# Editing a nanobody against a Mesorhizobium KaiB family protein

The starting design is a 113-residue nanobody modelled against a circadian clock KaiB family protein from an unclassified Mesorhizobium, possibly a single domain of it. Structures and effects come from a prediction model and may not reflect real binding.

Target: MTRKLRADAPVRLRLYVAGDSPAMQTALECRHMILQRLGSRIEIEVIDILEDRHAARSAGILAAPTLSDDTQSPPRRLVGYLGAPEDVLGHFDLLGIGATS

Starting nanobody: QVQLQESGGGLVQPGGSLRLSCAASGTRRFRLLMGWYRQAPGKERELVASILLSGRTVYAESVEGRFTISRDNVKNTLYLQMNSLKPEDTAMYYCRDEIRNSWGQGTQVTVSS

Computed backbone of the complex, before any changes:
Amino acid sequence: MTRKLRADAPVRLRLYVAGDSPAMQTALECRHMILQRLGSRIEIEVIDILEDRHAARSAGILAAPTLSDDTQSPPRRLVGYLGAPEDVLGHFDLLGIGATS
Amino acid sequence: QVQLQESGGGLVQPGGSLRLSCAASGTRRFRLLMGWYRQAPGKERELVASILLSGRTVYAESVEGRFTISRDNVKNTLYLQMNSLKPEDTAMYYCRDEIRNSWGQGTQVTVSS
């Protein structure tokens, strides 16, 4: 089910990262491409779990990179490889946004 | 809490250059994830450049090859070098600390003949 998106109420995701391995760099590049594509209709907060251990513990994050929609119960998450923006958007039911038929 | 202040905007002719600066205070760890965004009148704010934790840079397609993001960790300053400016680059430009979710107040760039 595709979310109804509004610029004044964007979809909010969290990207949990640790260090700067190739996997983290790939995830951050993917985030950049998604933000460019969807504009103000999406926010992807970056949480460095090495700096903010309370946020990681509170969310139950055990691995990085993890992209998460923490507004759902249970949270919808994608762990590990985050290098294909289309696959990431599909996982979160966001593929219909920014495109017309 | 980090505080960000942009400067370096102004009026410039097409083909010209500007360098934007973003001075950060309130942190000793400025080498964090930072980005430059812009918002033109009547348009959504868009991400134009990011500098990653590793120092690697990523750009929006519309500015790649013309804009360069960089940072100076000694001065706690983020830069955006803008070359070959076009009227379409006219916007308010903001820097952002992506981890602390902090924004500057913006600096206006106007590209007009």

Numbering is sequential along each chain, with no antibody scheme. The binder's CDR2 lies along a target helix: S50 hydrogen-bonds to H32, L52 rests on L28, V58 covers E29 and H32, and R56 pairs with E29. Binder framework residue L47 meets target H32 and L35. In CDR1, R29 pairs with target E51 and L33 touches target V46. In CDR3, E98 forms a salt bridge with target R31, while R96 lies near that same positive charge and pairs with target E43.

Every edit is to the binder, and each round is compared with the baseline, the best design so far.

## Round 1: L33F/L53A/V58I/E98I

Binder L33 touches target V46, L53 grazes target V17, G19 and D48, V58 covers the helix, and E98 pairs with target R31. The predicted effect of these edits on binding is strongly negative. The variant has no reliable placement and is dropped. Removing the E98 charge may contribute, but no edit is isolated.

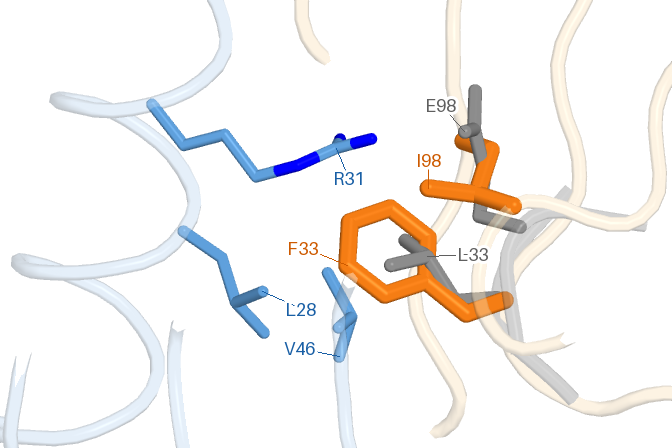
L33F and E98I on the earlier pose near target L28, R31 and V46, with old side chains gray, new ones orange and target residues blue. Each close-up shows one of several predicted models, with close polar atoms joined by dashes; some don't hold up in repeat predictions, and the text doesn't count them.

## Round 2: L32H/S54L/R56K/E98V

Binder L32 brushes target E51, S54 and R56 meet target Q25, and R56 and E98 hold salt bridges. The variant's predicted affinity is much lower than the baseline's, and it is discarded. The model cannot position it with confidence. Lysine keeps the charge at 56, but valine at 98 cannot pair with target R31.

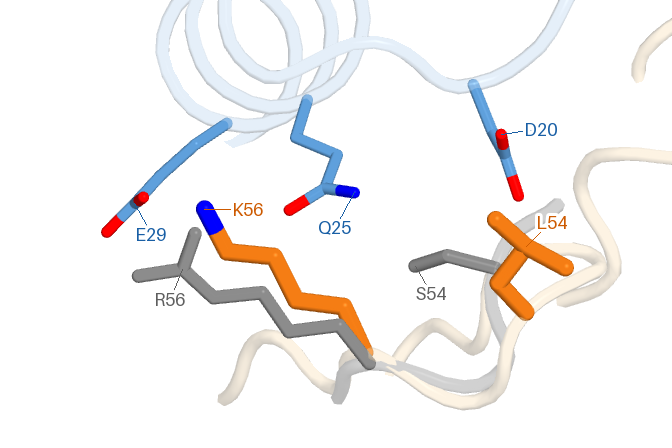
S54L and R56K on the earlier pose near target D20, Q25 and E29.

## Round 3: L32F/G55S/V58L

Binder L32 has only its glancing contact, G55 has no steady partner, and V58 covers target E29 and H32. Once these edits are in the sequence, affinity is expected to be higher, and the variant becomes the baseline.

F32 lies against target loop residues G19 and D20, L58 keeps valine's partners, and S55 stays uninvolved. Binder R31 gains a salt bridge to target D48 and binder E44 reaches target S40, although R56 loses its hydrogen bond to target Q25. The broad ring plausibly seats CDR1 better.

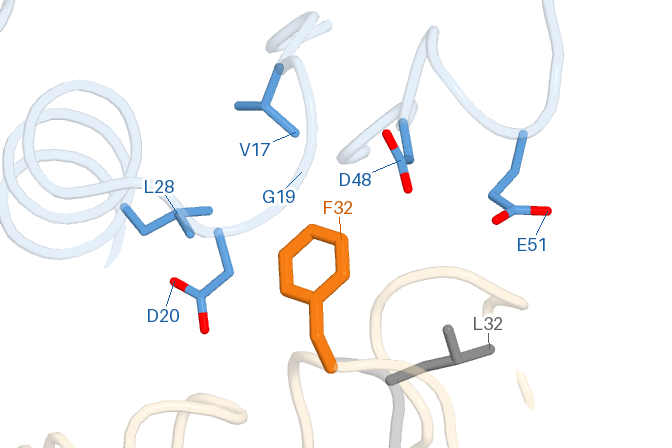
L32F near target G19, D20, L28 and D48.

## Round 4: R31E/L33R/S54W/R96T

Binder R31 engages target D48 and E51, L33 and S54 make light contacts, and R96 sits near target R31. The modelled effect on binding is strongly negative, so the baseline stays. No dependable pose emerges. Glutamate at 31 would face two acidic residues, a likely source of repulsion.

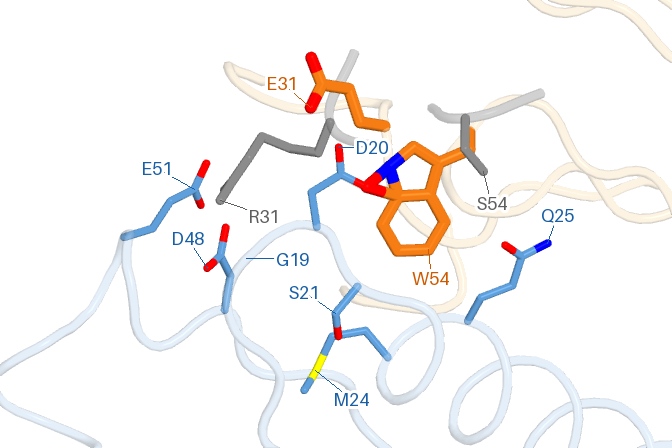
S54W and R31E near target D20, Q25, D48 and E51.

## Round 5: R31N/R56Y/E98Q/I99H

Binder R31, R56 and E98 pair with target D48, E29 and R31 respectively, and I99 rests on target V46. This variant has lower predicted affinity and is not kept.

Y56 and Q98 hydrogen-bond to the old partners, and H99 bonds to the target backbone at V46 and D48, but N31 only skims target E51. Neutral contacts apparently do not make up for the lost charge pairs.

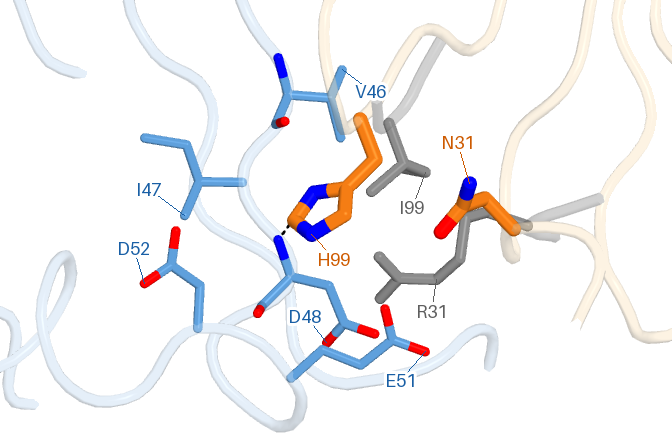
I99H and R31N near target V46, D48 and E51.

## Round 6: F32Y/L58V

Binder F32 lies against target G19 and D20, and L58 covers target E29 and H32. With these edits in place, affinity is expected to fall, and neither is retained.

V58 keeps the same partners, but Y32 has no steady contact, and binder R31 loses target D48. The added hydroxyl may fit poorly, though the shorter side chain at 58 could also matter.

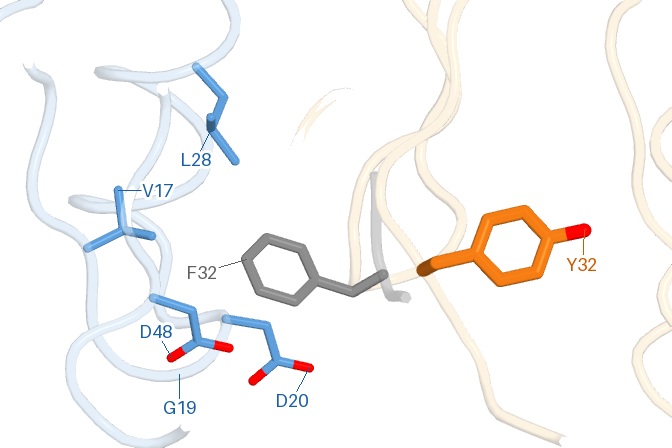
F32Y near target G19, D20 and D48.

## Round 7: R29F/S54R

Binder R29 now has no steady contact, and S54 just reaches target Q25. The predicted effect of R29F/S54R on binding is positive, and both edits carry forward.

R54 forms a salt bridge with target D20, while F29 remains unengaged. Binder L33 settles on target V46 and the L53 backbone bonds to target Q25, although F32 leaves the target loop. The new charge pair is the likeliest benefit, but it is not tested alone.

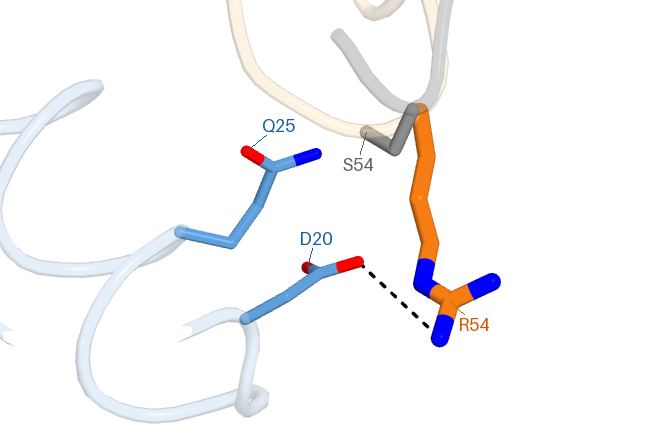
S54R near target D20 and Q25.

## Round 8: R31S/R54D/L58N

Binder R31 pairs with target D48 and E51, R54 pairs with target D20, and L58 covers the helix. Against the baseline, modelled affinity is far lower, and the variant is dropped.

S31 has no steady partner, D54 puts a negative charge beside target D20, and N58 retains only target H32. Lost attraction and added repulsion probably combine.

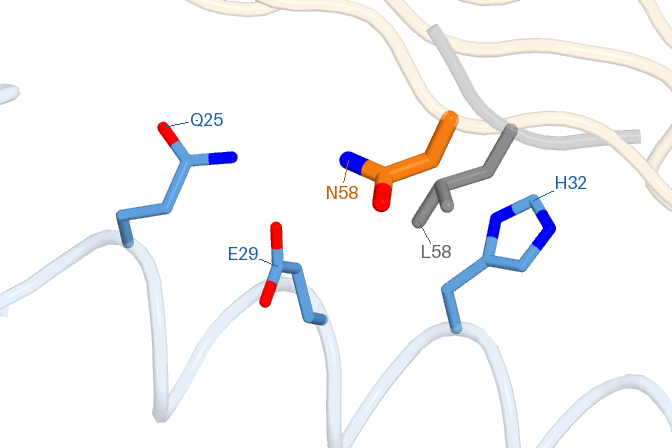
L58N near target Q25, E29 and H32.

## Round 9: R31Y/L33A/L58F

Binder R31 holds its acidic partners, L33 touches target V46, and L58 covers target E29 and H32. Once these edits are made, expected affinity is much lower, and the baseline stands. The complex is too uncertain to assign contacts. Tyrosine lacks arginine's charge and alanine offers less hydrophobic surface, so either could contribute.

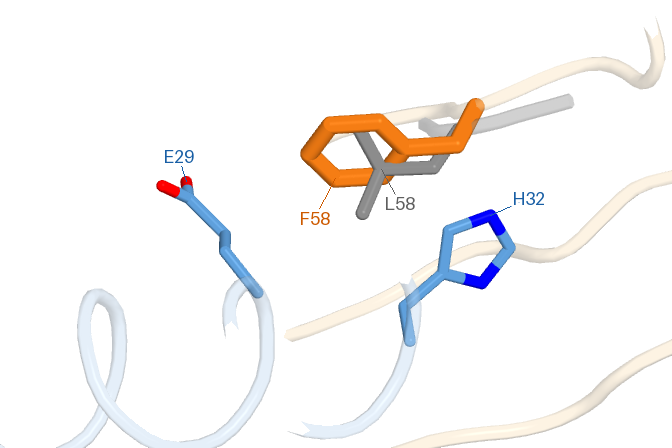
L58F near target E29 and H32.

## Round 10: L53H/R56L

Binder L53 touches target D20 and L28 and bonds through its backbone to Q25; R56 pairs with target E29. The computed effect on binding is strongly negative, and the pair is discarded.

H53 hydrogen-bonds to target D20, but binder R54 loses its salt bridge there. L56 still touches target E29 but cannot balance its charge. Both lost pairings may contribute.

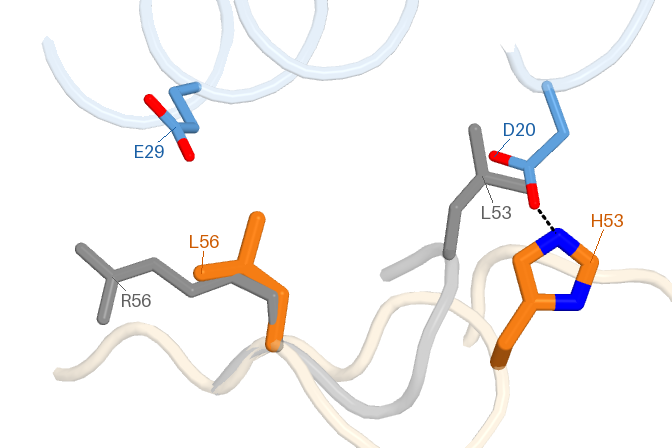
L53H and R56L near target D20 and E29, with the old binder laid onto the new pose.

## Round 11: R56M/I99L

Binder R56 pairs with target E29, and I99 rests on target V46. Variant R56M/I99L has lower predicted affinity than the baseline and is not kept.

M56 and L99 touch the same partners, and binder L33 and L53 gain contacts along the target surface. Because I99L is conservative, the missing salt bridge at 56 is the more likely cost.

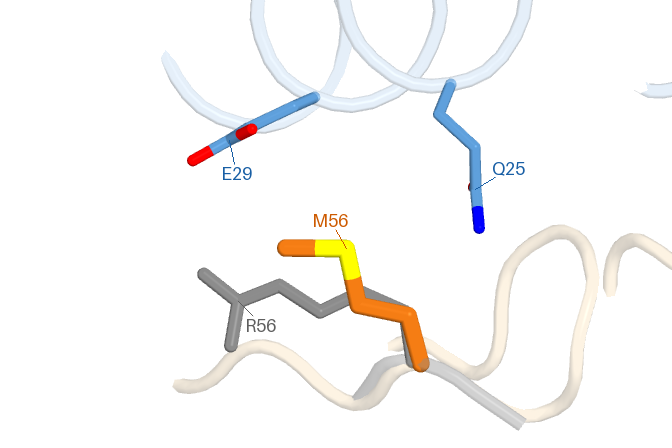
R56M near target Q25 and E29.

## Round 12: R31H/F32I/L33F/L53I

Binder R31 pairs with target D48 and E51, F32 and L53 meet target L28, and L33 meets target V46. With these edits, affinity is expected to drop sharply, so the baseline remains.

F33 spreads across target L28, R31 and V46, and I53 touches target D20 and Q25. However, H31 only grazes the acidic pair and I32 disengages, which probably outweighs the added packing.

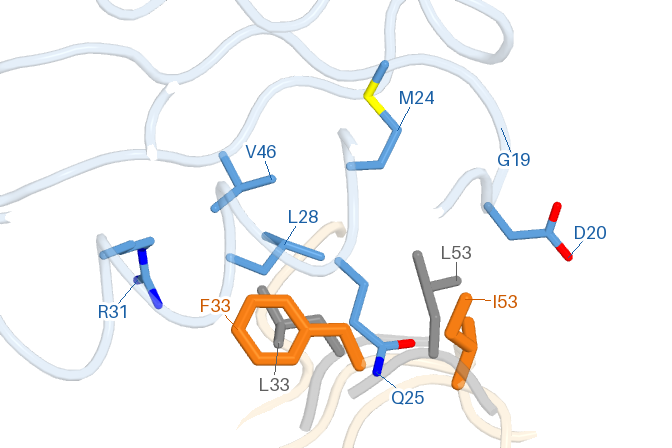
L53I and L33F near target D20, Q25, L28, R31 and V46.

## Round 13: R54K/L58R/E98A

Binder R54 and E98 pair with target D20 and R31 respectively, and L58 covers the helix. The predicted effect on binding is strongly negative, and nothing carries forward. The model finds no trustworthy arrangement. Alanine at 98 removes a salt bridge, and arginine may be poorly accommodated at 58.

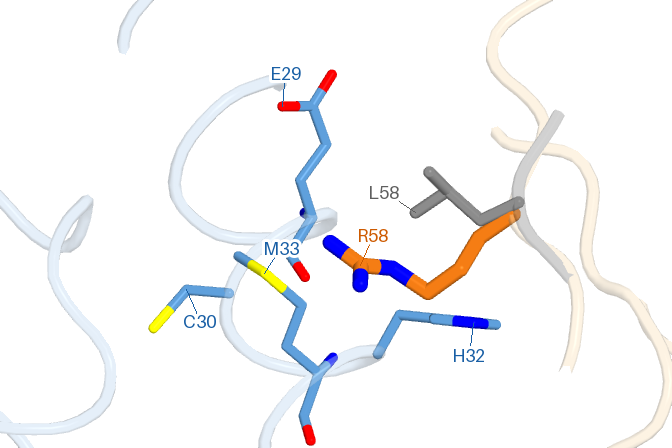
L58R on the earlier pose near target E29 and H32.

## Round 14: L53V/L58F/Y59F/R96Y

Binder L53 meets target D20, Q25 and L28, L58 covers the helix, Y59 brushes target H32, and R96 neighbours target R31. The variant's modelled affinity is far below the baseline's, and it is dropped.

The binder shifts. V53 loses target L28, F58 moves to target H32, M33 and Q36, and F59 and Y96 make no steady contact. Binder L47 also loses target L35. The bulkier ring at 58 may displace the binder.

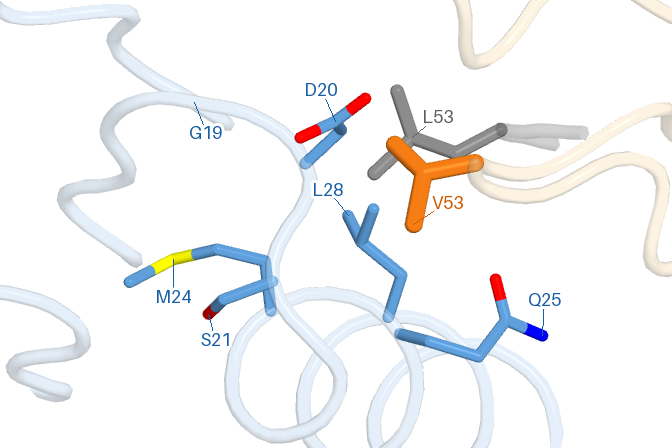
L53V near target D20, Q25 and L28.

## Round 15: F32M/L52F

Binder F32 touches target L28, and L52 touches target L28 and E29. Once F32M/L52F is in the sequence, predicted affinity is much lower, and the baseline holds.

F52 spans target Q25, L28, E29 and H32, but M32 disengages and binder R31 loses its salt bridges. Wider helix coverage appears not to compensate for a loosened CDR1.

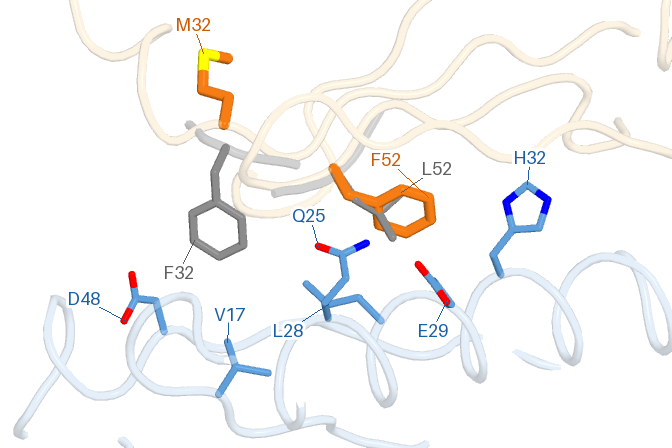
L52F and F32M near target Q25, L28, E29 and H32.

## Round 16: R31L/S50Y/L53N/E98L

Binder R31 and E98 hold salt bridges, S50 hydrogen-bonds to target H32, and L53 meets target D20, Q25 and L28. The expected effect on binding is strongly negative, and the variant is discarded. Its placement is uncertain. The leucines cannot form charge pairs, and tyrosine may crowd target H32.

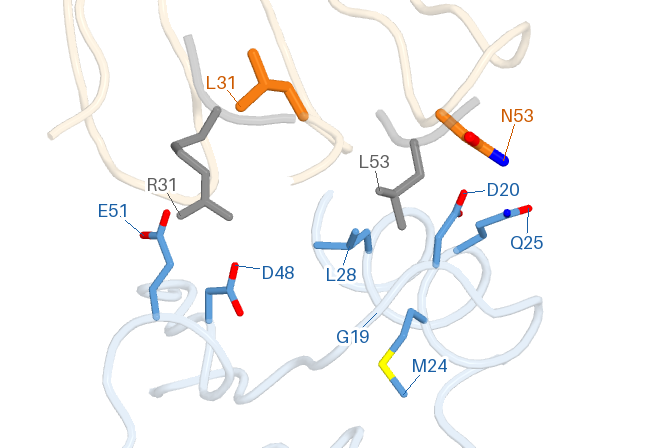
L53N and R31L near target D20, Q25, D48 and E51.

## Round 17: F29R/S50T/L52I/L53G

Binder F29 has no steady partner, S50 bonds to target H32, L52 touches target L28 and E29, and L53 meets target D20, Q25 and L28. This variant has higher predicted affinity and becomes the baseline.

T50 keeps the hydrogen bond and adds packing against target H32, while I52 covers target Q25 and L28. G53 makes little contact and the restored R29 no steady one. Binder F32 returns to target G19 and D20 and binder L33 gains target L28, although R54 loses its salt bridge. Removing the side chain at 53 may make room for CDR1, but the edits cannot be credited separately.

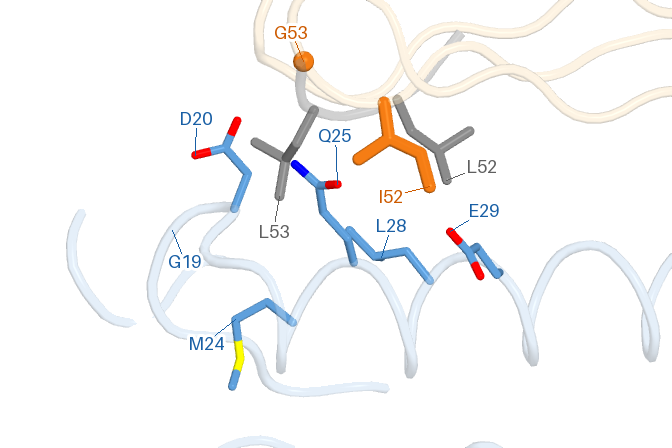
L52I and L53G near target D20, Q25, L28 and E29.

## Round 18: T50D/L58T

Binder T50 and L58 both contact target H32, and L58 also covers target E29. With T50D/L58T in place, affinity is expected to be far lower, and the baseline stays. No credible pose results. Both edits reduce the nonpolar surface available to target H32, which may explain the loss.

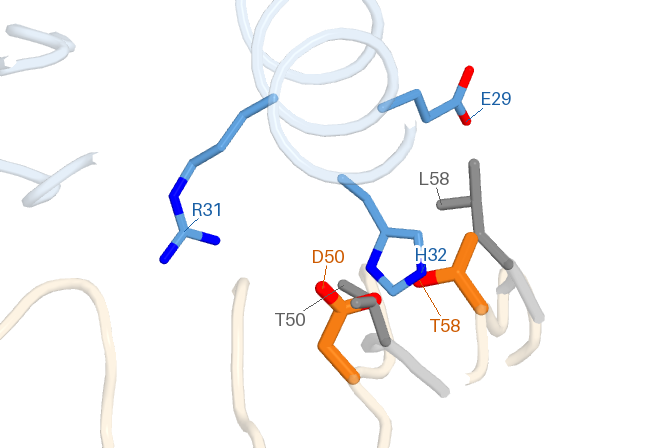
L58T and T50D near target E29, R31 and H32.

## What the target wants from a binder

The best design is that of round 17, with a confidently modelled interface and predicted binding far better than the start. Its net edits are L32F/S50T/L52I/L53G/S54R/G55S/V58L.

Final nanobody: QVQLQESGGGLVQPGGSLRLSCAASGTRRFRFLMGWYRQAPGKERELVATIIGRSRTLYAESVEGRFTISRDNVKNTLYLQMNSLKPEDTAMYYCRDEIRNSWGQGTQVTVSS

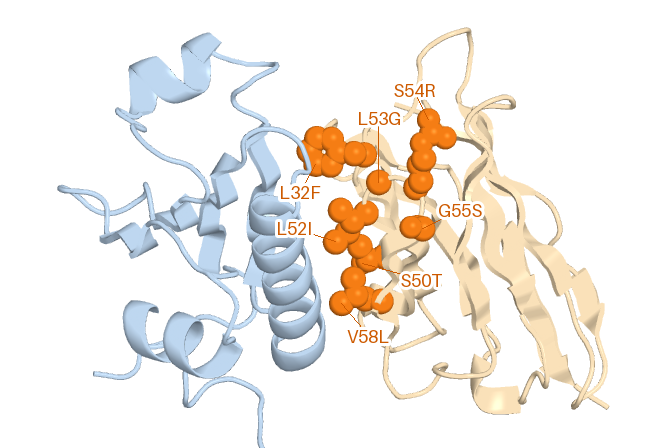
The final complex, with the target pale blue, the binder pale orange and side chains that differ from the start as orange spheres.

The predictions favor matched charges: binder R31 against target D48 and E51, binder R56 against target E29, and binder E98 against target R31. Every variant replacing one of these fares worse, though always alongside other edits. Binder R54 arrives with an improvement, but its salt bridge to target D20 does not persist.

On the helix, the predictions favor modest side chains: a small hydroxyl-bearing residue at binder 50 and leucines at 47 and 58 around target H32, with isoleucine or leucine at 52 over target L28. Phenylalanine at binder 32 suits the target's G19 and D20 loop, and aliphatic residues at binder 33 and 99 cover target V46. Glycine at 53 belongs to the best design, although alanine there appears in a much poorer one.

The models disfavor acidic residues facing the target's acidic patches, aromatic rings at binder 50, 52 or 58, and extra packing gained at the expense of the salt bridges at 31, 56 and 98.